Minibinder design against an Actinomadura sigma-70 family factor

The target is a sigma-70 family RNA polymerase sigma factor from Actinomadura, possibly just one domain of it. Its site is a long stretch of helical surface mixing nonpolar and charged side chains. The binder has 69 residues in two helices joined by a loop.

Target sequence: MRQDFLDFVDAEYALVVRFVMYTGASLADARDAAQHMALQGWRKVLDGVWDQVTNPPAWARTVALNHHRAQHRNDPGFPLGTSIDPPEPGPDHAELTGQARDLVTLLRSLDADCRSVFAFDLDGFSSADIAAALNITRRKVLDLRAKARRQLKRHPCITDITGRERRTTSG

Starting binder: MDRENMTPEEFKELLEEIQERTDRLFYEGPRKVILDWSIRIAFKVFEGDDRSEEEVLEDALKLFNRVVS

Modelled complex:
Amino acid sequence: MRQDFLDFVDAEYALVVRFVMYTGASLADARDAAQHMALQGWRKVLDGVWDQVTNPPAWARTVALNHHRAQHRNDPGFPLGTSIDPPEPGPDHAELTGQARDLVTLLRSLDADCRSVFAFDLDGFSSADIAAALNITRRKVLDLRAKARRQLKRHPCITDITGRERRTTSG
Amino acid sequence: MDRENMTPEEFKELLEEIQERTDRLFYEGPRKVILDWSIRIAFKVFEGDDRSEEEVLEDALKLFNRVVS
């Protein structure tokens, strides 16, 4: 139904933008990916097949992610410091980009496959849903989750806030 | 309803309104967005560790304060 799609986009658009940023994208790139997703969903409405989408939240994130990957396919380890964010339009935009940039940089430290799995994980998707969305096995999802956790735990941004783990034996 | 005849251009205009609202969420409340991210990241990073939920939340707040400082 057309109204079901419009309600979905109204509720989920900002979350898809956030999801794409979880994968290391700039806000500008995440907007492009979310817009691409919305237009693809509208095409399904026009073709009368929107009701065939069984998991719209996962579908939307997958479509947006695929668009973002296509724009950056020559950069699977999307390096820290790629200047994706041009000068911000104004001071408030600069503050958001700067503050969110530190978290985006942290997430960019992950391998590309880890980033995708971790982004879905941050949004609370089950391993089965992630596996279906990314067309990989549930075992691979679990392996990538564990790898992502190990990489993030060793990142300076994380180790600085936990300090040195000095006394973990026997509490 | 006549909405089945909405052109791609008409949908794109509606989408621009949704995107403008989305931009306001990110630009008018960046600290809330960053706090939410910090919490989500901390709970996933430390999932399964020998830490209480209170300890993980403290780590989330430290991450937030590091990022916004």

Structures and changes in binding are all computed predictions, and none is measured in the lab. Every replacement is in the binder, and each variant is built on and compared with the running best, initially the starting design.

The first variant, p.Asp2Glu, lengthens an acidic side chain that only grazes target Arg2. It likely makes the binder neither tighter nor looser and is not kept. The glutamate finds no lasting partner, suggesting that this tip of the binder contributes little.

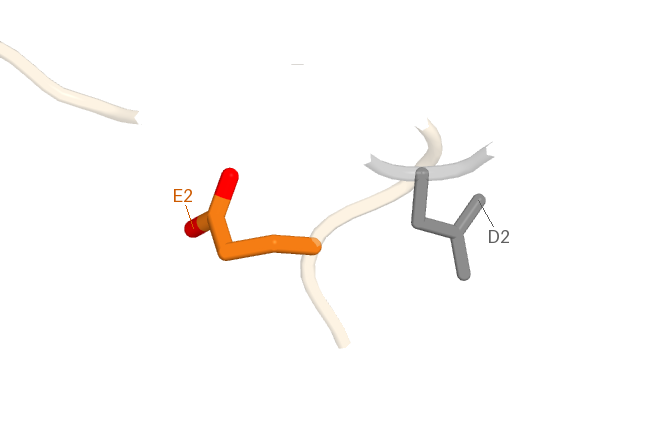
The p.Asp2Glu site, with the old binder laid onto the new pose and no target residue close enough to draw; close-ups show old side chains in gray, new ones in orange and target residues in blue. The close-ups each come from a single predicted structure, whose polar contacts are dashed; the discussion ignores those that don't recur across predictions.

In the first helix, p.Ile34Leu alters a residue lying against target Gln99 and Ala100. Predicted binding stays put, so isoleucine remains. Leucine holds both partners and reaches target Leu103, and the patch seems to accept either nonpolar shape.

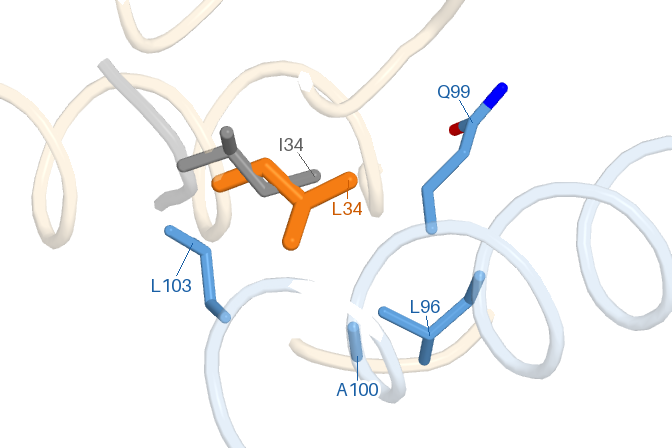
Close-up of p.Ile34Leu with target Leu96, Gln99, Ala100 and Leu103.

In the second helix, p.Leu63Met replaces a leucine nestled against target Leu103 and Ile158. The change hurts predicted binding and is dropped. Methionine keeps Leu103 but trades Ile158 for target Ile161, while binder Arg66 loses target Cys157. Compact, branched leucine may fit here better than a flexible chain.

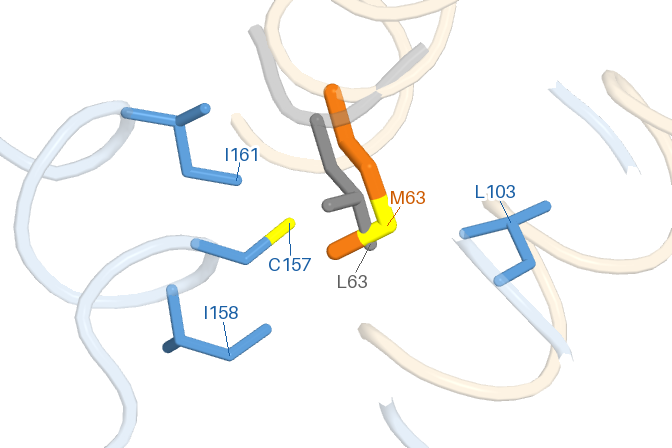
Close-up of p.Leu63Met with target Leu103, Cys157, Ile158 and Ile161.

Binder Val45 rests against target Leu152 and Lys153, and a backbone hydrogen bond links it to target Arg149. With p.Val45Glu, the binder is predicted to bind far less tightly, and valine stays. The complex cannot be modelled reliably. Despite the basic residues nearby, pressing a carboxylate against a leucine is probably costly.

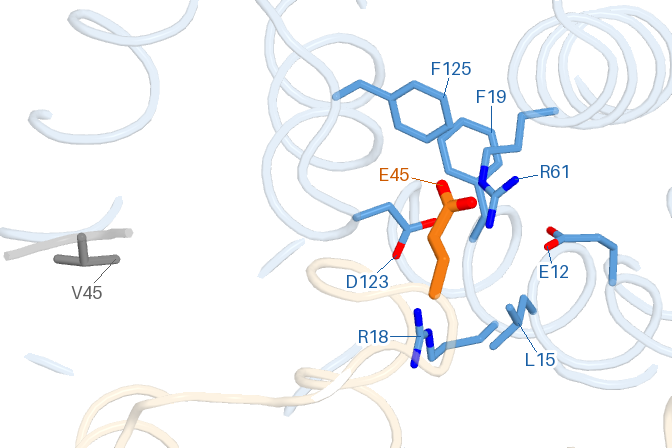
Close-up of p.Val45Glu, with the variant laid onto the earlier design's pose and target Glu12, Leu15, Arg18, Phe19, Arg61, Asp123 and Phe125 drawn.

Next, p.Arg31Glu reverses the charge of a residue that just brushes target Gln99. Against the running best, it likely ties on binding and is set aside. The glutamate has no persistent target contact, so charge seems to matter little at this peripheral position.

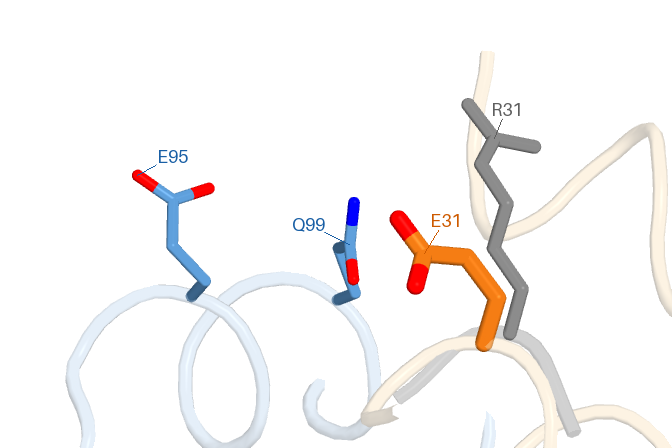
Close-up of p.Arg31Glu with target Glu95 and Gln99.

One variant combines p.Leu15Ile, p.Tyr27His and p.Arg51Lys. Binder Leu15 meets target Tyr13, Gln35 and Ala38, binder Tyr27 meets target Leu27, His93 and Leu96, and binder Arg51 skims target Thr162. The set likely leaves the binder about as tight as before and is not kept. Isoleucine retains Tyr13 and Ala38, lysine still skims Thr162, and histidine only grazes target Asp92. The tyrosine's contacts therefore look dispensable.

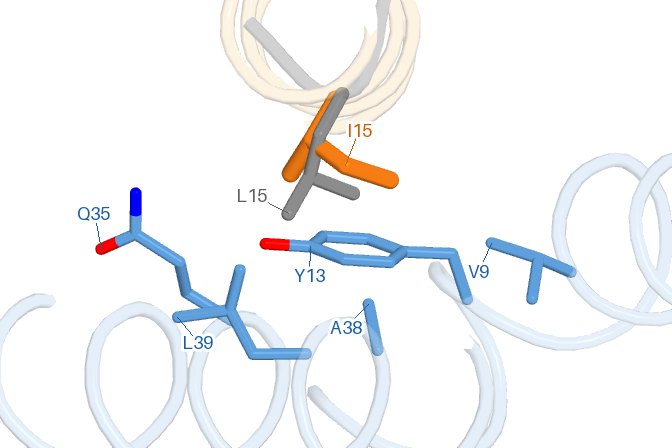
Close-up of p.Leu15Ile with target Val9, Tyr13, Gln35, Ala38 and Leu39.

Another brings together p.Met6Gln, p.Phe26His and p.Ile34Tyr. The methionine leans on target Trp42, the phenylalanine covers target Val17, Arg18, Met21 and Leu96, and the isoleucine sits by target Gln99 and Ala100. Predicted binding holds level, and the running best stands. Glutamine leaves Trp42, histidine shifts to target Leu27 with a backbone hydrogen bond to target His93, and tyrosine contacts Leu96 and Ala100. Gains may be offsetting losses.

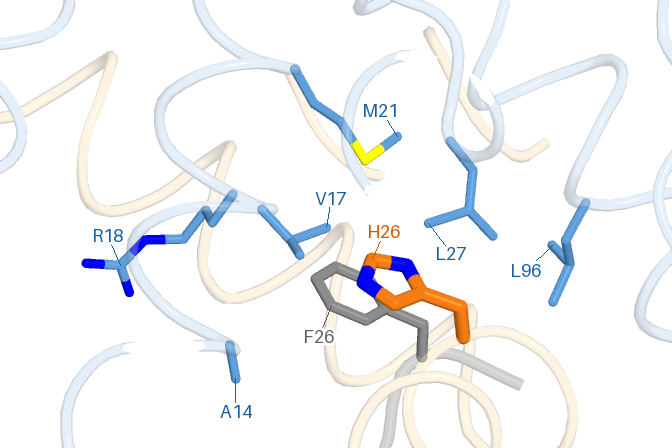
Close-up of p.Phe26His with target Ala14, Val17, Arg18, Met21, Leu27 and Leu96.

The replacements p.Tyr27Leu, p.Leu63Lys and p.Arg66Lys span both helices. The tyrosine touches target Leu27, His93 and Leu96, the leucine target Leu103 and Ile158, and the arginine target Cys157 and Ile161, with a salt bridge to target Asp160. The change badly hurts predicted binding and is discarded. No trustworthy placement emerges. A charge in the nonpolar seat of binder Leu63 is a plausible cause, though it is not tested alone.

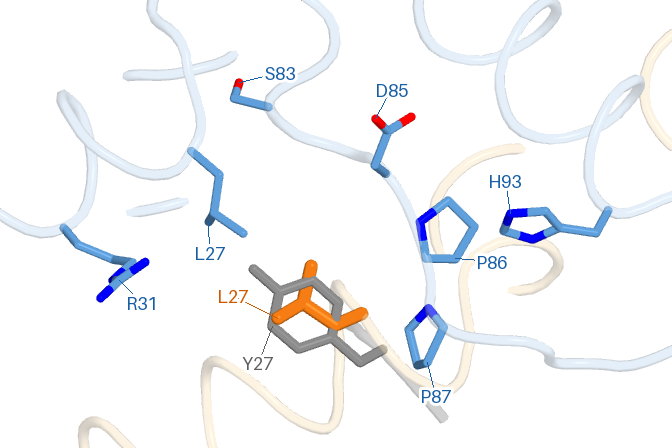
Close-up of p.Tyr27Leu with nearby target residues including Leu27, Arg31 and His93.

The next variant carries p.Met6Ala, p.Arg40Tyr and p.Ile41Glu. The methionine contacts target Trp42, the arginine hydrogen-bonds to the backbone of target Leu122 while lying near target Arg18, and the isoleucine presses against Leu122. The binder is predicted to bind much less tightly, so none is kept. Its position on the target is too uncertain to read contacts. Burying glutamate against Leu122 may be the problem, but the other replacements could contribute.

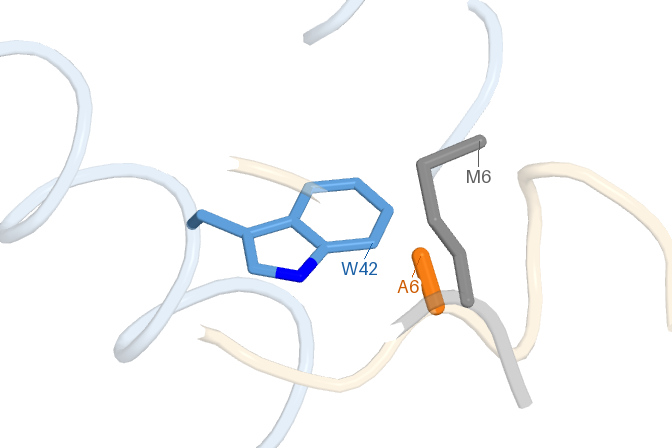
Close-up of p.Met6Ala with target Trp42.

The pair p.Asp23Leu and p.Arg66Trp replaces the salt-bridge partners of target Arg31 and Asp160, respectively. Against the running best, it likely loses on binding by a wide margin and is dropped. Leucine lies against target Leu27 and Arg31, and tryptophan against target Asp102 and Cys157. This packing apparently cannot make up for the lost charge pairing, although which bridge matters more is unknown.

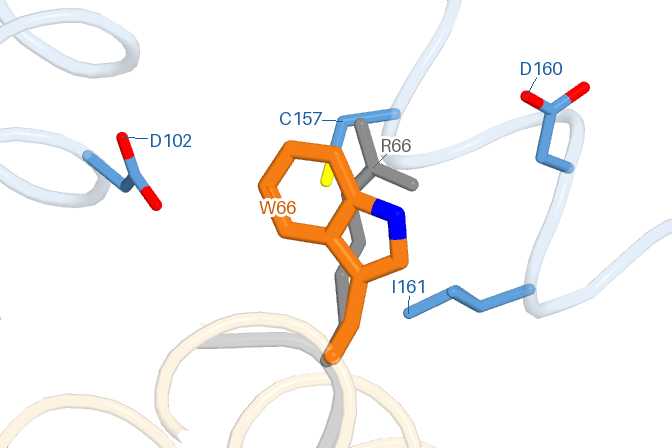
Close-up of p.Arg66Trp with target Asp102, Cys157, Asp160 and Ile161.

In the variant with p.Met6Phe, p.Arg21Leu and p.Phe26Tyr, the outgoing methionine touches target Trp42, the arginine forms a salt bridge and a hydrogen bond with target Asp10, and the phenylalanine covers target Val17, Arg18, Met21 and Leu96. The set likely makes a looser binder and is not kept. Binder Phe6 adds target Arg2 and Leu6, and binder Tyr26 contacts target Met21, Leu27 and Leu96, but binder Leu21 is left without a partner. Losing the link to Asp10 is a reasonable suspect.

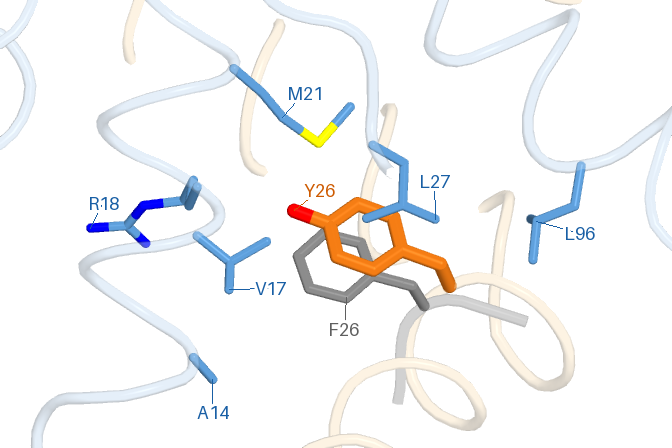
Close-up of p.Phe26Tyr with target Ala14, Val17, Arg18, Met21, Leu27 and Leu96.

The replacements p.Asp2Asn, p.Leu15Gln and p.Arg51Gly alter an aspartate grazing target Arg2, a leucine set among target Tyr13, Gln35 and Ala38, and a loop arginine skimming target Thr162. Predicted binding goes down sharply, and the variant is dropped. Asparagine and glycine make no lasting contacts, while glutamine hydrogen-bonds to the Gln35 backbone but loses Tyr13. Since a variant with isoleucine is tolerated, binder position 15 may need a nonpolar side chain, though glycine could also loosen the loop.

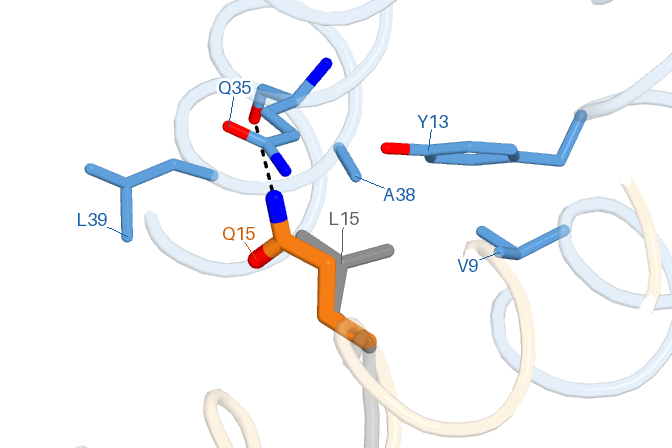
Close-up of p.Leu15Gln with target Val9, Tyr13, Gln35, Ala38 and Leu39.

Next come p.Gln19Asn and p.Phe46Asn. The glutamine hydrogen-bonds to target Tyr13, and the phenylalanine lies against target Lys153 and Thr162. The change hurts predicted binding and is not kept. Binder Asn19 preserves the hydrogen bond, whereas binder Asn46 only grazes target Arg149. The missing aromatic surface is the likelier cause, though binder Leu15 also loses Tyr13.

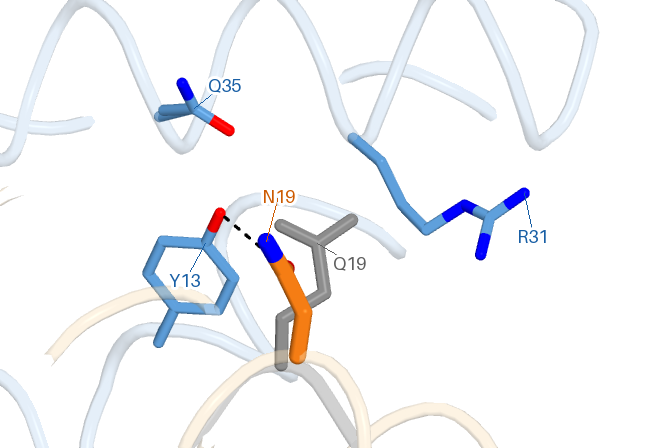
Close-up of p.Gln19Asn with target Tyr13, Arg31 and Gln35.

The set p.Pro8Gln, p.Leu14Trp and p.Tyr27Arg changes a proline with no regular target partner, a leucine grazing target Leu6, and the tyrosine against target Leu27, His93 and Leu96. The binder is predicted to bind more tightly, and this becomes the running best. Tryptophan spreads over target Leu6, Val9 and Asp10, arginine hydrogen-bonds to His93, and glutamine brushes target Trp42. The large ring may fill space that leucine leaves open, but no replacement can be credited individually.

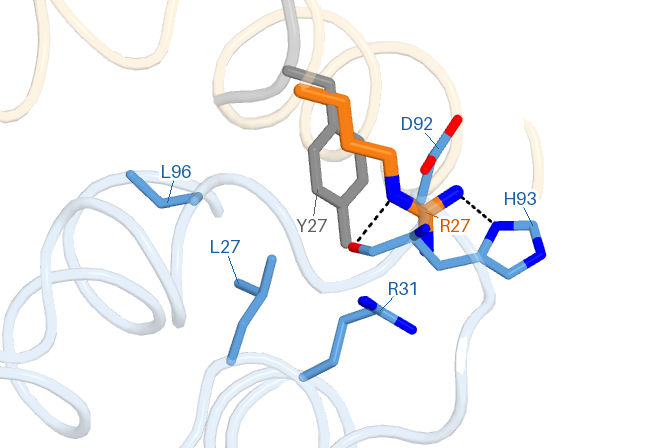
Close-up of p.Tyr27Arg with target Leu27, Arg31, Asp92, His93 and Leu96.

Midway along the first helix, p.Pro30Ala replaces a proline touching target Leu96 and Gln99. Against the running best, it likely wins on binding and is carried forward. Alanine keeps only Leu96, while binder Trp37 gains target Leu107 and loses target Arg18. Alanine restores a backbone NH that proline lacks, which may regularize the helix and reseat the tryptophan.

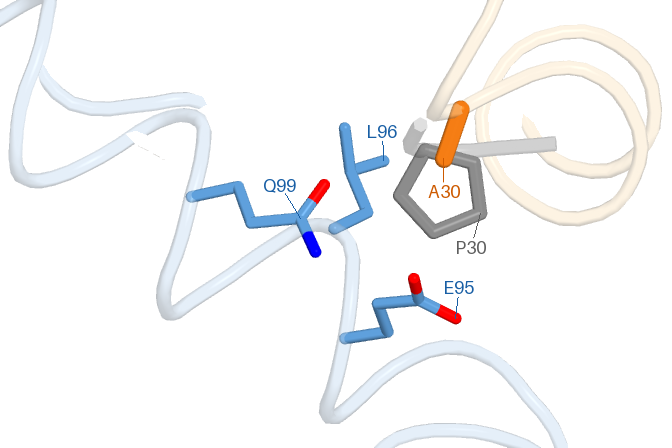
Close-up of p.Pro30Ala with target Glu95, Leu96 and Gln99.

The pair p.Arg3Lys and p.Arg40Lys preserves charge. Binder Arg3 has no consistent target contact, and binder Arg40 hydrogen-bonds to the backbone of target Leu122 near the like-charged target Arg18. The pair likely makes a tighter binder and becomes the running best. Binder Lys3 remains free, and binder Lys40 lies against Leu122, still near Arg18. Binder Ile41 gains target Leu106, and binder Val67 gains target Ala100. The slimmer lysine at position 40 may permit closer packing, though it is not tested alone.

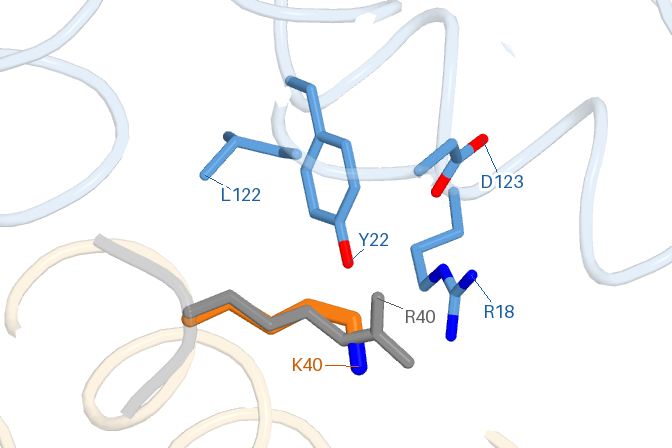
Close-up of p.Arg40Lys with target Arg18, Tyr22, Leu122 and Asp123.

With p.Lys12Ile, a nonpolar residue replaces a lysine resting against target Leu39. Predicted binding stays put, and lysine is retained. Isoleucine makes only glancing contact with Leu39, perhaps because it lacks the reach of lysine's long carbon chain.

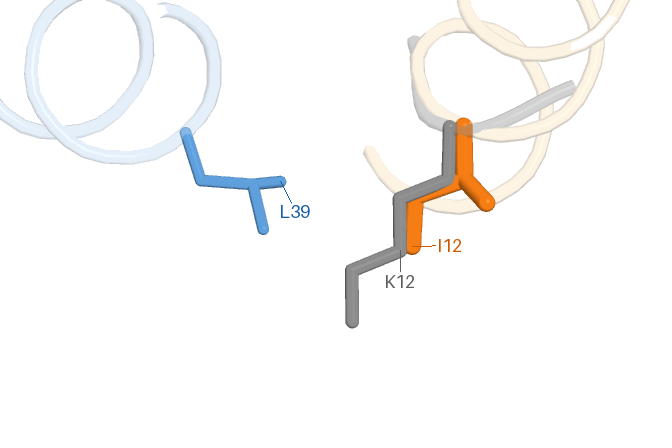
Close-up of p.Lys12Ile with target Leu39.

Another variant combines p.Ile18Tyr, p.Lys40Gln and p.Leu63Met. The isoleucine touches target Asp10 and Tyr13, the lysine target Leu122, and the leucine target Leu103. The change severely hurts predicted binding and is discarded. Tyrosine contacts target Val9 and Tyr13, glutamine hydrogen-bonds to target Tyr22, and methionine moves to target Ile161. Binder Trp14 and Arg21 both lose Asp10, possibly crowded out by the tyrosine. The methionine, already unfavorable alone, probably adds to the loss.

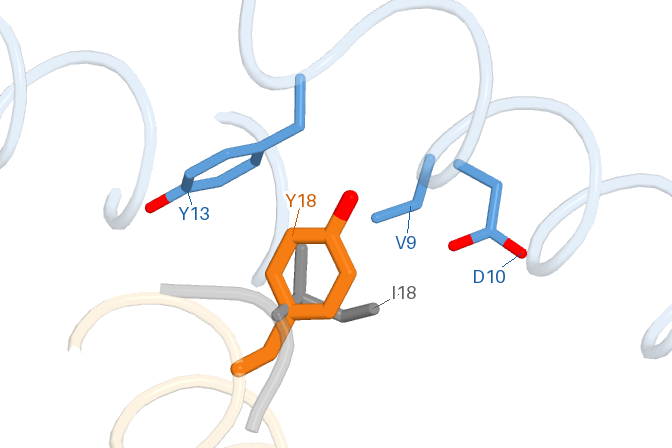
Close-up of p.Ile18Tyr with target Val9, Asp10 and Tyr13.

The best design overall carries p.Arg3Lys, p.Pro8Gln, p.Leu14Trp, p.Tyr27Arg, p.Pro30Ala and p.Arg40Lys. It is predicted to bind far better than the starting design, with a confidently modelled interface.

Final binder: MDKENMTQEEFKEWLEEIQERTDRLFREGARKVILDWSIKIAFKVFEGDDRSEEEVLEDALKLFNRVVS

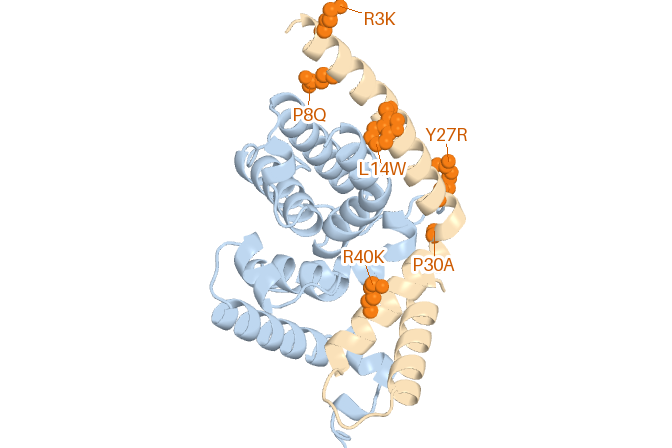
The whole final complex, with the target in pale blue, the binder in pale orange and side chains that differ from the start as orange spheres.

The predictions favor a long first helix with nonpolar side chains along the site. At one end, binder Phe11, Trp14, Leu15 and Ile18 cover the patch around target Leu6, Tyr13 and Ala38. Further along, binder Trp37 and Ile41 meet target Leu107, with Leu103 beside the former and Leu122 beside the latter. Binder Val45 and Phe46 lie against target Lys153 and its neighbors, and binder Leu63 supports them from the second helix. Of these, Phe11 and Trp37 are never varied, so their role rests on modelled contacts alone.

The favored designs also keep salt bridges from binder Arg21, Asp23 and Arg66 to target Asp10, Arg31 and Asp160, respectively. Alanine is preferred to proline at binder position 30, and lysine seems to suit position 40, while positions 2, 12, 31 and 34 tolerate the replacements tried. The predictions argue against glutamate at position 45 and methionine at 63. Less certainly, since the evidence comes from combined replacements, they disfavor polar or charged residues at 15, 41, 46 and 63, a bulky ring at 18, and trading salt bridges for nonpolar contact.